The binder covered a largely helical surface of the target, where phenylalanines near the N-terminus, several leucines, a tyrosine and a tryptophan were bordered by polar and acidic loops. The target was a bifunctional (p)ppGpp synthetase/guanosine-3',5'-bis(diphosphate) 3'-pyrophosphohydrolase from a Candidatus Brocadiia bacterium, possibly a single domain of it, and the binder was an antibody Fv. All structures and effects on binding came from computer prediction, so they are plausible estimates and not measurements.

Target sequence: MTKFFFFSNLKNMNIEALVDLLHHGQMRKTGEPYTSHLYAVRNILIEEGINDKAILESALLHDTLEDSDITREYLSLWFGNQVAGIVEAVTKSPSWNTSYCRMKSNLSEMQLAWIKYPEAILVKMADRLHNLRTIQGLPPHKWPLYLEETKTHLLPLFSQIMNNRLVRCLSFLAVMESLLSKLQQEIKKIEKSF

Starting design: VH: QVQLVQSGAEVKKPGASVKVSCKASGYTFGVQIISWVRQAPGQGLEWMGWIFSNLGLFSYNQKLQGRVTMTTDTSTSTAYMELRSLRSDDTAVYYCARMPLLFLMIFLYWGQGTLVTVSS VL: DIVMTQSPDSLAVSLGERATINCKSSQSLYDSNFGLDPLTWYQQKPGQPPKLLIYWASTRQSGVPDRFSGSGSGTDFTLTISSLQAEDVAVYYCQSFYGDIATFGQGTKLEIK

Co-folded model of the target and the binder:
């Protein structure tokens, strides 16, 4: 049997196995593996009719730049430039918990990234939709702030970028519109439980 | 930000053992590939081995011939290197370094180093 | 076992001039699964751990000044500092990774002339 060199052969690992390894031991607040969130985000996009390999891989990988020491260059080597660009664009999402000045700077940078990689909008919408559907993972006193962030900051930003001429020509614009509607419906559903 | 913080300097006699710790922080989950590298005074860098605890894999420099054991404690995010049967030429600064999983083959983050002095 | 040999062992270069450090491996480092040479350059200043400069033979790490560049493939690799600055005084190491084993060159001490 030929000697197996572990590091040289890591590139042959399928993406689900690699994602499971990258997030090993990471748990959601609800107690299940963090990767269940990543698979759910991908499944939302599949259910909306997305078949694009780069978009679906980006959904699985969308937290790697936040929660690991992985760079865009590494993602590009492993998954190609489009996946790396989409994941980077998703990672540039604003933190609404930051100072006003940092938030304004982040918004400008993020808008440019999302126009360049509008597939990131799909991933971000699906990510937010899953988080809303699983909002019981947050303490109930945090729900009003999370809903306000979504309604007041995130959804208007999606709408603004979806009106960009380049984005309006995209084949998946109808999916963006469907996801935006589902986000609005989910917010109303949660608000009725108050 | 990623930080690796090592245990303090040690003075040992020949024939003793030393166990150096390396605590990792600044990242949120537990894939740890930790390599150990030593540097004798005025000398170059010598790789000692790496451990990938998540898969139970390791590789040691064969020149250390069964004197080295590398372990981890995932609950504390701490790696350990034990060197046994110490000799005076084991006097060195011992570094831990992190090898990111997808950032193969490089030592991206380094600990501050731990001086181990072996003298009679 | 792979042997990594750097040349020269030391050099002195005037401020603003080009410094060139060579690294040779005893066998090809090329990894066909990744399509790259896993050859890394580190800078080490006195009393400090090594600092990553260049990885995959030619890719500059984030935050490293663009005066640092790496080149080469297979067995022959070069680190170049295009315009030497005072803060570049250090020992430079190349490092291979092959067969799950890391190997360092002996180091090159860079001084200001």
């Amino acid at each position: 049997m030929t000697k197996f060199f572990f590091f040289s052969n890591l590139k042959n690992m399928n993406i689900e196995a690699l994602v499971d390894l990258l997030h090993h031991g990471q748990m959601r607040k609800t107690g299940e593996p963090y990767t269940s969130h990543l698979y759910a985000v991908r499944n939302i996009l599949i259910e909306e009719g997305i078949n694009d390999k780069a978009i679906l891989e980006s959904a699985l990988l969308h937290d790697t730049l936040e929660d690991s020491d992985i760079t865009r260059e590494y993602l590009s080597l492993w998954f190609g430039n489009q996946v790396a660009g989409i994941v980077e664009a998703v990672t540039k999402s604003p933190s609404w918990n930051t100072s006003y000045c940092r938030m304004k700077s982040n918004l400008s940078e993020m808008q440019l990234a999302w126009i360049k990689y509008p597939e990131a909008i799909l991933v971000k919408m699906a990510d937010r939709l899953h988080n809303l559907r699983t909002i019981q993972g947050l303490p109930p006193h945090k729900w009003p702030l999370y809903l306000e962030e979504t309604k007041t900051h995130l959804l208007p930003l999606f709408s603004q970028i979806m009106n960009n001429r380049l984005v309006r020509c995209l084949s998946f614009l109808a999916v963006m519109e469907s996801l935006l509607s589902k986000l609005q419906q989910e917010i109303k559903k949660i608000e009725k439980s108050f | 930000q990623v930080q690796l913080v090592q245990s303090g300097a040690e003075v040992k006699k020949p024939g003793a053992s030393v166990k150096v710790s390396c605590k990792a922080s600044g990242y949120t989950f537990g894939v740890q590939i930790i390599s150990w590298v030593r540097q004798a005074p005025g000398q170059g860098l010598e790789w000692m081995g790496w451990i990938f605890s998540n898969l139970g894999l390791f590789s040691y420099n064969q020149k250390l011939q069964g004197r080295v054991t590398m372990t981890t404690d995932t609950s504390t995010s701490t790696a350990y290197m034990e060197l046994r049967s110490l000799r005076s030429d084991d006097t060195a600064v011992y570094y831990c370094a992190r090898m990111p999983l997808l950032f193969l083959m490089i030592f991206l983050y380094w600990g501050q180093g731990t001086l181990v002095t072996v003298s009679s | 076992d792979i042997v990594m040999t750097q040349s020269p062992d030391s050099l002195a270069v005037s401020l603003g001039e080009r410094a060139t450090i060579n690294c040779k491996s005893s066998q090809s480092l090329y990894d066909s699964n990744f399509g790259l040479d896993p050859l890394t350059w580190y800078q080490q200043k006195p009393g400090q751990p090594p600092k990553l400069l260049i990885y995959w033979a030619s890719t500059r790490q984030s935050g490293v000044p663009d005066r640092f560049s790496g080149s080469g493939s297979g067995t022959d690799f070069t680190l170049t500092i295009s315009s030497l600055q005072a803060e570049d005084v250090a020992v430079y190491y190349c490092q291979s990774f092959y067969g799950d084993i890391a190997t360092f060159g002996q180091g090159t001490k860079l001084e200001i002339k």

Numbering is sequential along each chain. At the start, heavy-chain CDR-H2 and light-chain CDR-L3 met target Phe6 and Phe7, while CDR-H3 leucines lay against target Leu10, Leu18, Leu21, Leu22 and Trp78. Heavy-chain Arg98 formed a salt bridge with target Asp69. Each variant was made from, and compared with, the best design so far.

Heavy-chain p.Pro100His, in CDR-H3, was predicted to strengthen binding. The proline had rested against target Asp69, whereas the histidine met Ile70, perhaps offering its ring to that nonpolar side chain. Heavy-chain Phe103 lost contact with target Thr71, and light-chain Phe34 with target Ser8. The edit was carried forward.

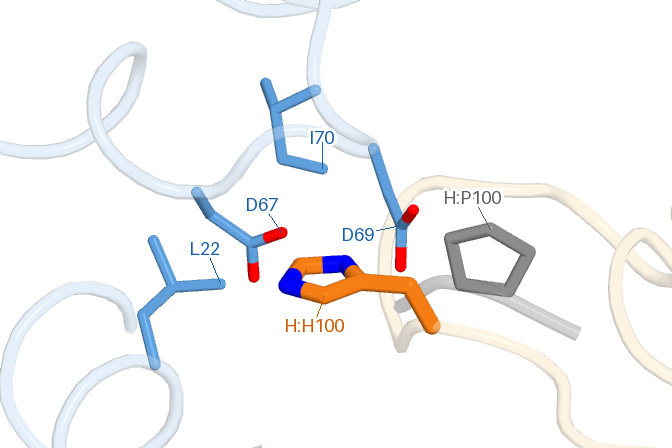
Heavy-chain p.Pro100His with target Leu22, Asp67, Asp69 and Ile70; in the close-ups, the old side chain is gray, the new one orange and the target's residues blue. Only one of the repeated predictions is pictured each time, with dashes for its possible hydrogen bonds; the text goes by what most predictions agree on, which may be fewer bonds.

With heavy-chain p.Gly30Thr, in CDR-H1, predicted affinity was about the same. The glycine had only grazed target Leu21 and His24, and the threonine formed a hydrogen bond to the His24 backbone. Such a bond may do little more than replace one to water. The glycine stayed.

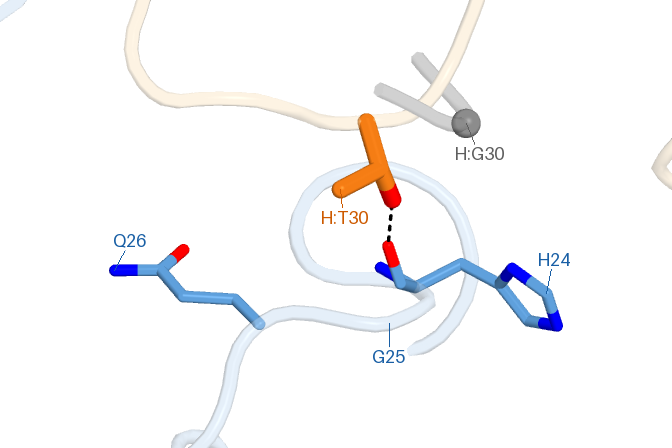
Heavy-chain p.Gly30Thr with target His24, Gly25 and Gln26.

Heavy-chain p.Phe29Arg, also in CDR-H1, was expected to reduce affinity. The phenylalanine had no stable target contact at this stage. The arginine formed a salt bridge with target Asp67 and hydrogen bonds to His23, Gln26 and the Asp63 backbone, while heavy-chain His100 gained contact with target Asp69. These contacts did not explain the decline, although stripping water from charged groups can cost more than pairing them returns. The edit was dropped.

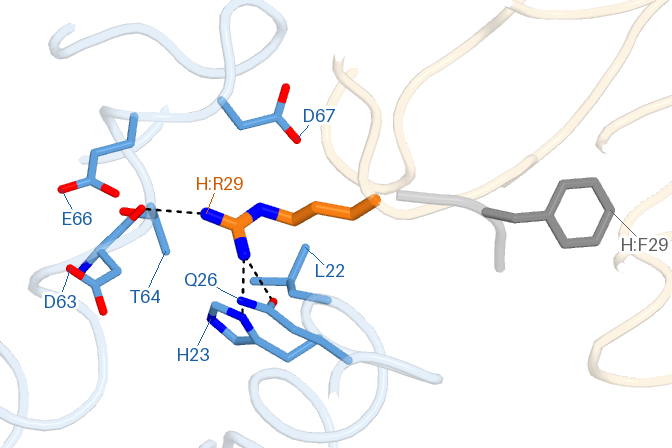
Heavy-chain p.Phe29Arg with target His23, Gln26, Asp63 and Asp67, the old binder overlaid on the new pose.

A variant combining heavy-chain p.Phe103Ile in CDR-H3 with light-chain p.Tyr98Phe and p.Gly99Phe in CDR-L3 was inferior by the score. Heavy-chain Phe103 had touched target Asp69, Ile70 and Tyr74, and the isoleucine retained all but Ile70. Light-chain position 98 made no lasting contact in either form, while light-chain Phe99 settled against target Phe5, which the glycine had merely brushed. No single edit could be blamed, and none was kept.

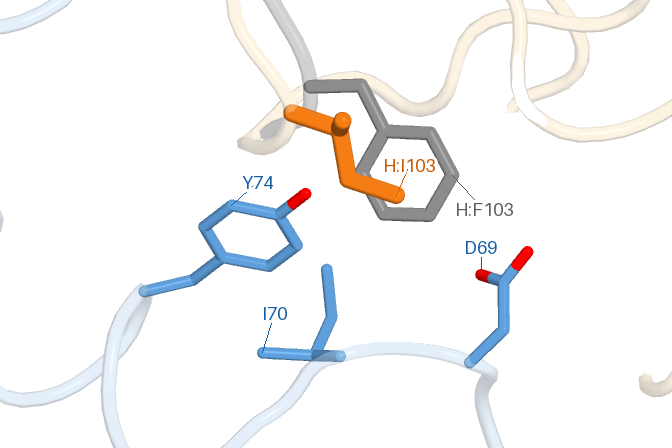
Heavy-chain p.Phe103Ile with target Asp69, Ile70 and Tyr74.

For heavy-chain p.Phe103Gly alone, predicted affinity was higher. Removing the ring gave up its contacts with target Asp69 and Ile70 and left only a faint touch on Tyr74. However, heavy-chain His100 and Leu102 both now reached target Tyr74, and the histidine also met Asp69. Glycine's small size and flexible backbone probably let its neighbours fit the target more closely. This became the best design so far.

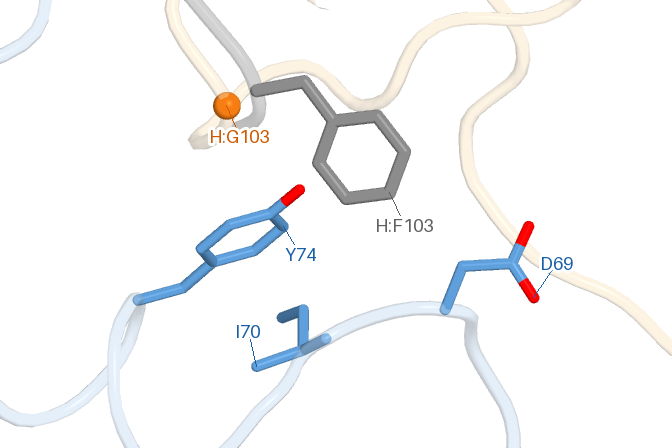
Heavy-chain p.Phe103Gly with target Asp69, Ile70 and Tyr74.

Heavy-chain p.Leu102Ile and p.Tyr109Asn in CDR-H3, together with light-chain p.Leu36Met in CDR-L1, left predicted binding essentially unchanged. The isoleucine preserved the leucine's contacts with target Leu18, Leu22, Ile70, Tyr74 and Trp78, including a backbone hydrogen bond to Trp78, suggesting that either aliphatic shape suited this hydrophobic patch. The methionine still lay against target Leu77, and the asparagine lost only a marginal contact with Asp69. Elsewhere, gains at target Trp78 and Leu10 accompanied losses at Tyr74 and Lys11. The edits were not retained.

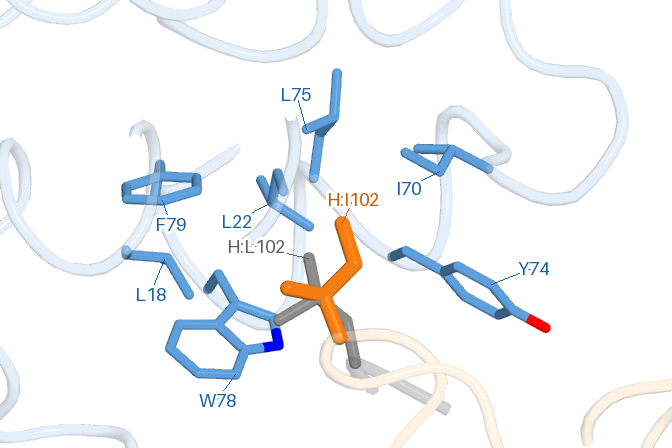
Heavy-chain p.Leu102Ile with target Leu18, Leu22, Ile70, Tyr74 and Trp78.

Light-chain p.Ser32Thr, p.Thr59Ser and p.Tyr98Pro, in CDR-L1, CDR-L2 and CDR-L3 respectively, together made no appreciable difference by the score. Light-chain positions 32 and 98 had no consistent target contact before or after, and the serine at 59 gave up only a glancing approach to target Glu73. All apparently lay outside the working interface, and none was adopted.

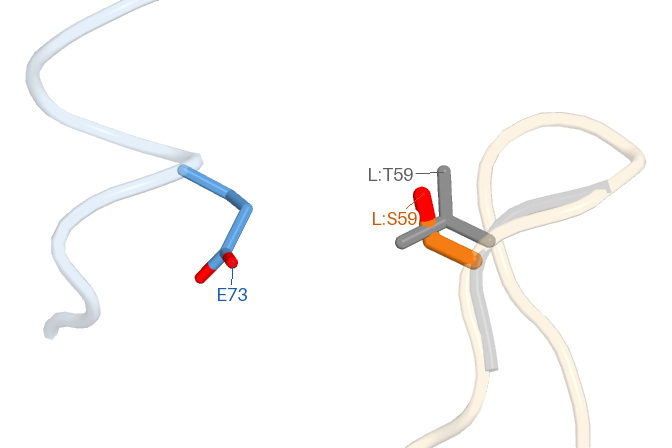
Light-chain p.Thr59Ser with target Glu73.

Light-chain p.Gly99Tyr, in CDR-L3, was expected neither to enhance nor to reduce affinity. The tyrosine lay against target Phe5, which the glycine had scarcely reached. Aromatic rings often pair well, but covering this loop residue near the target's N-terminus seemed to add little. The glycine was retained.

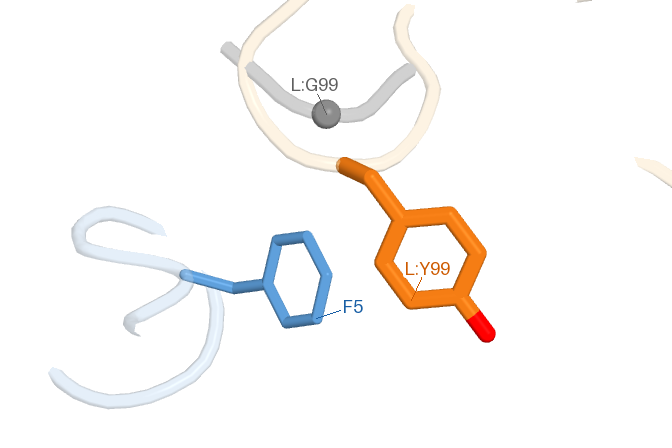
Light-chain p.Gly99Tyr with target Phe5.

Predicted affinity also held level with light-chain p.Leu36Val, in CDR-L1. The shorter side chain still met target Leu77, now joined by heavy-chain Leu104, while heavy-chain Ile33 lost contact with target Phe7. Along with the earlier methionine, this suggested that target Leu77 accepted nonpolar partners of several sizes. The edit was set aside.

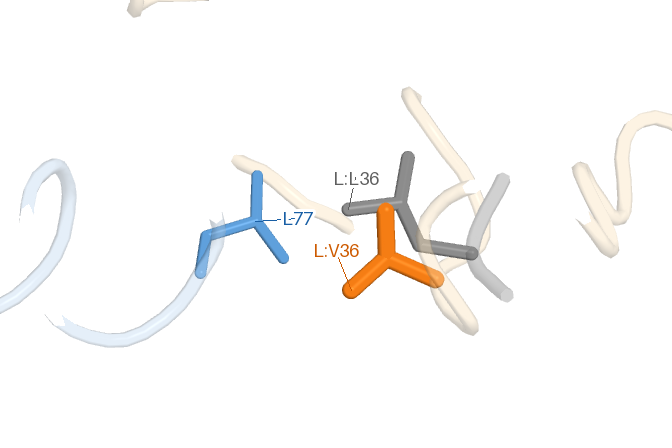
Light-chain p.Leu36Val with target Leu77.

The combination of heavy-chain p.Ile33Met (CDR-H1), heavy-chain p.Tyr109Lys (CDR-H3) and light-chain p.Asp31His (CDR-L1) was comparable by the score. Methionine maintained the isoleucine's nonpolar contact with target Phe7. The lysine only skimmed target Ser68 and Asp69, forming no salt bridge, and the histidine stayed as marginal to target Ser8 as the aspartate had been. Other heavy-chain residues lost contacts with target Leu21 and Tyr74 and a hydrogen bond to His24. The best design so far was unchanged.

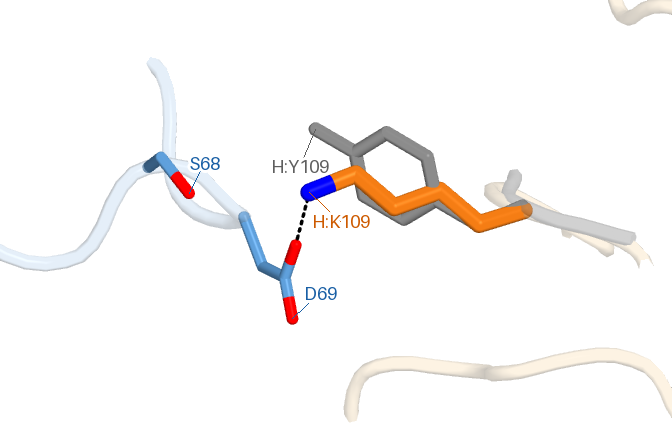
Heavy-chain p.Tyr109Lys with target Ser68 and Asp69.

Heavy-chain p.Gly30Thr, now in the design carrying heavy-chain Gly103, was predicted to leave binding much as it was. The glycine had lightly touched target Leu22 and His24, and this time the threonine found no stable partner. Its earlier hydrogen bond therefore appeared incidental, and the edit was again left out.

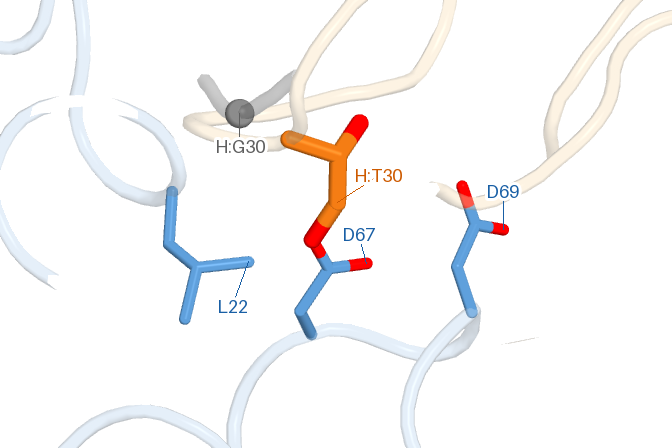
Heavy-chain p.Gly30Thr with target Leu22, Asp67 and Asp69.

Heavy-chain p.Phe29Thr and p.His100Pro, with light-chain p.Tyr98Met, gave a variant that was superior by the score. In CDR-H1, the small polar threonine met target Ser68, whereas the phenylalanine had by then been touching Gln26. The restored CDR-H3 proline kept the histidine's contacts with target Asp69 and Tyr74 but not Ile70, and heavy-chain Leu101 gained contact with target Leu22. Light-chain position 98 remained without a steady partner. Credit could not be divided, but the histidine was evidently dispensable in this setting. All three edits were carried forward.

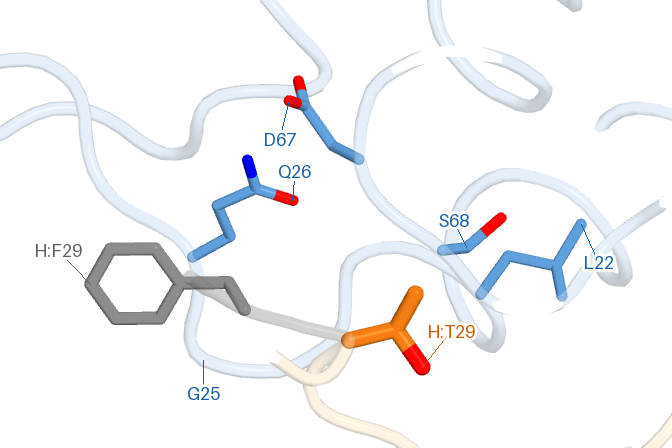
Heavy-chain p.Phe29Thr with target Gln26, Asp67 and Ser68.

Heavy-chain p.Phe58Tyr and p.Ser59Thr in CDR-H2, combined with light-chain p.Asp100Val in CDR-L3, were predicted to weaken binding. Neither heavy-chain position engaged the target before or after. Light-chain Asp100, by contrast, had lain along target Phe5, Phe6 and Phe7 and hydrogen-bonded to the backbone of the latter two. Valine, whose side chain cannot accept hydrogen bonds, only brushed target Phe5 and Phe6, and heavy-chain Leu55 also lost Phe6. Loss of the aspartate was the likeliest cause, though it was not tested alone. The variant was discarded.

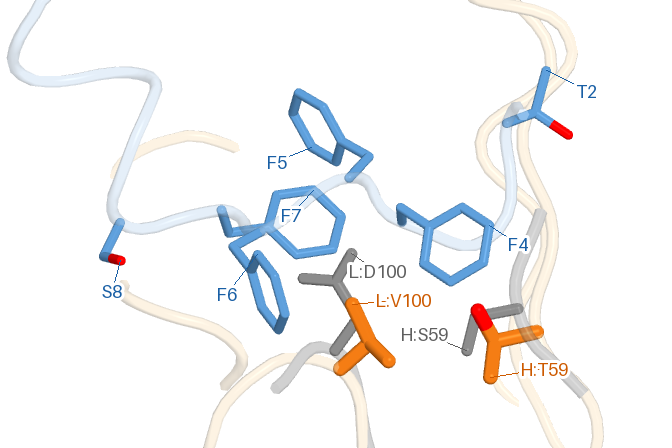
Light-chain p.Asp100Val and heavy-chain p.Ser59Thr with target Phe5, Phe6 and Phe7.

Heavy-chain p.Thr29Tyr and p.Val31Pro in CDR-H1, with p.Met105Gly in CDR-H3, were expected to enhance affinity. The tyrosine lay against target Gly25 and Gln26 instead of Ser68, and the proline added Leu21 to the valine's contact with Leu22. Between them, heavy-chain Gly30 formed a backbone-to-backbone hydrogen bond with target His24. The new glycine relinquished the methionine's contact with target Phe7, and heavy-chain Leu101 lost Leu22. Proline may have steadied CDR-H1 in a complementary shape, but the edits were not separated. This became the best design so far.

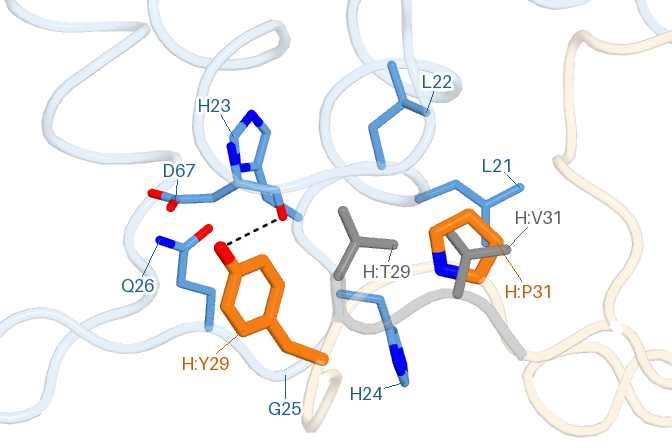
Heavy-chain p.Thr29Tyr and p.Val31Pro with target Leu21, Leu22, His24, Gly25 and Gln26, the old binder overlaid on the new pose.

With heavy-chain p.Tyr29Arg and p.Gly30Thr in CDR-H1 and light-chain p.Asn33Asp in CDR-L1, predicted affinity was little changed. The arginine exchanged target Gly25 and Gln26 for a salt bridge with Glu66 and a backbone hydrogen bond with Asp67. The threonine bonded to target Asp69, replacing the glycine's link to His24. Light-chain Asp33 traded a backbone hydrogen bond to target Lys11 for a salt bridge, and light-chain Asp31 also paired with that lysine. The new charge pairs may simply have offset what was lost, and the edits were not kept.

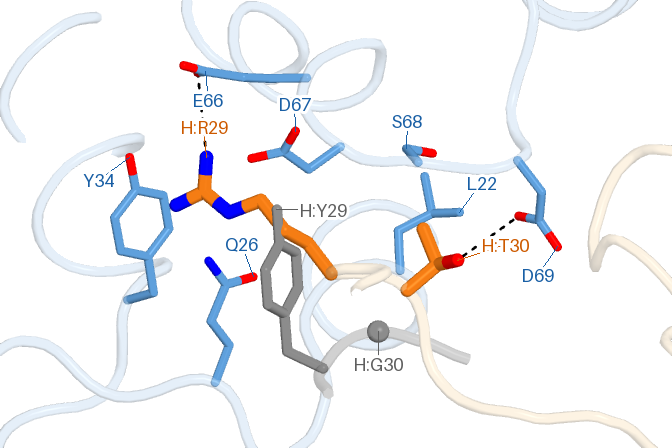
Heavy-chain p.Tyr29Arg and p.Gly30Thr with target Gln26, Glu66, Asp67 and Asp69, the old binder overlaid on the new pose.

The best design overall carried heavy-chain p.Phe29Tyr, p.Val31Pro, p.Phe103Gly and p.Met105Gly and light-chain p.Tyr98Met, with heavy-chain position 100 back at proline. It was far superior to the start by the score, and its interface was predicted with confidence.

Final design: VH: QVQLVQSGAEVKKPGASVKVSCKASGYTYGPQIISWVRQAPGQGLEWMGWIFSNLGLFSYNQKLQGRVTMTTDTSTSTAYMELRSLRSDDTAVYYCARMPLLGLGIFLYWGQGTLVTVSS VL: DIVMTQSPDSLAVSLGERATINCKSSQSLYDSNFGLDPLTWYQQKPGQPPKLLIYWASTRQSGVPDRFSGSGSGTDFTLTISSLQAEDVAVYYCQSFMGDIATFGQGTKLEIK

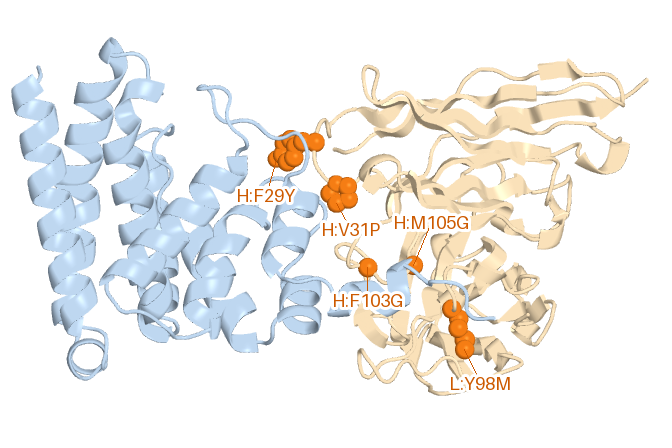
The whole final complex, with the target pale blue, the binder pale orange and side chains that differ from the start as orange spheres.

The predictions favored a hydrophobic interface secured by backbone hydrogen bonds. Target Phe6 and Phe7 were covered by aromatic and aliphatic side chains at heavy-chain 33, 50, 52, 55, 57 and 99 and light-chain 97. Heavy-chain 101 and 102 supplied aliphatic groups to the patch around target Leu10, Leu18, Leu21 and Trp78, while nonpolar light-chain 34, 36 and 56 covered Leu77. The polar anchors to preserve were light-chain Asp100, against the target's Phe6 and Phe7 backbone, and heavy-chain Arg98, paired with target Asp69, though the arginine was never varied. Glycine was preferred at heavy-chain 103, as was the CDR-H1 run of Tyr29, Gly30 and Pro31 in combination with Gly105.

The models argued against bulk at heavy-chain 103 and, less directly, against a nonpolar residue at light-chain 100. Arginine at heavy-chain 29, added salt bridges at the rim and aromatic cover for target Phe5 brought no predicted gain in affinity.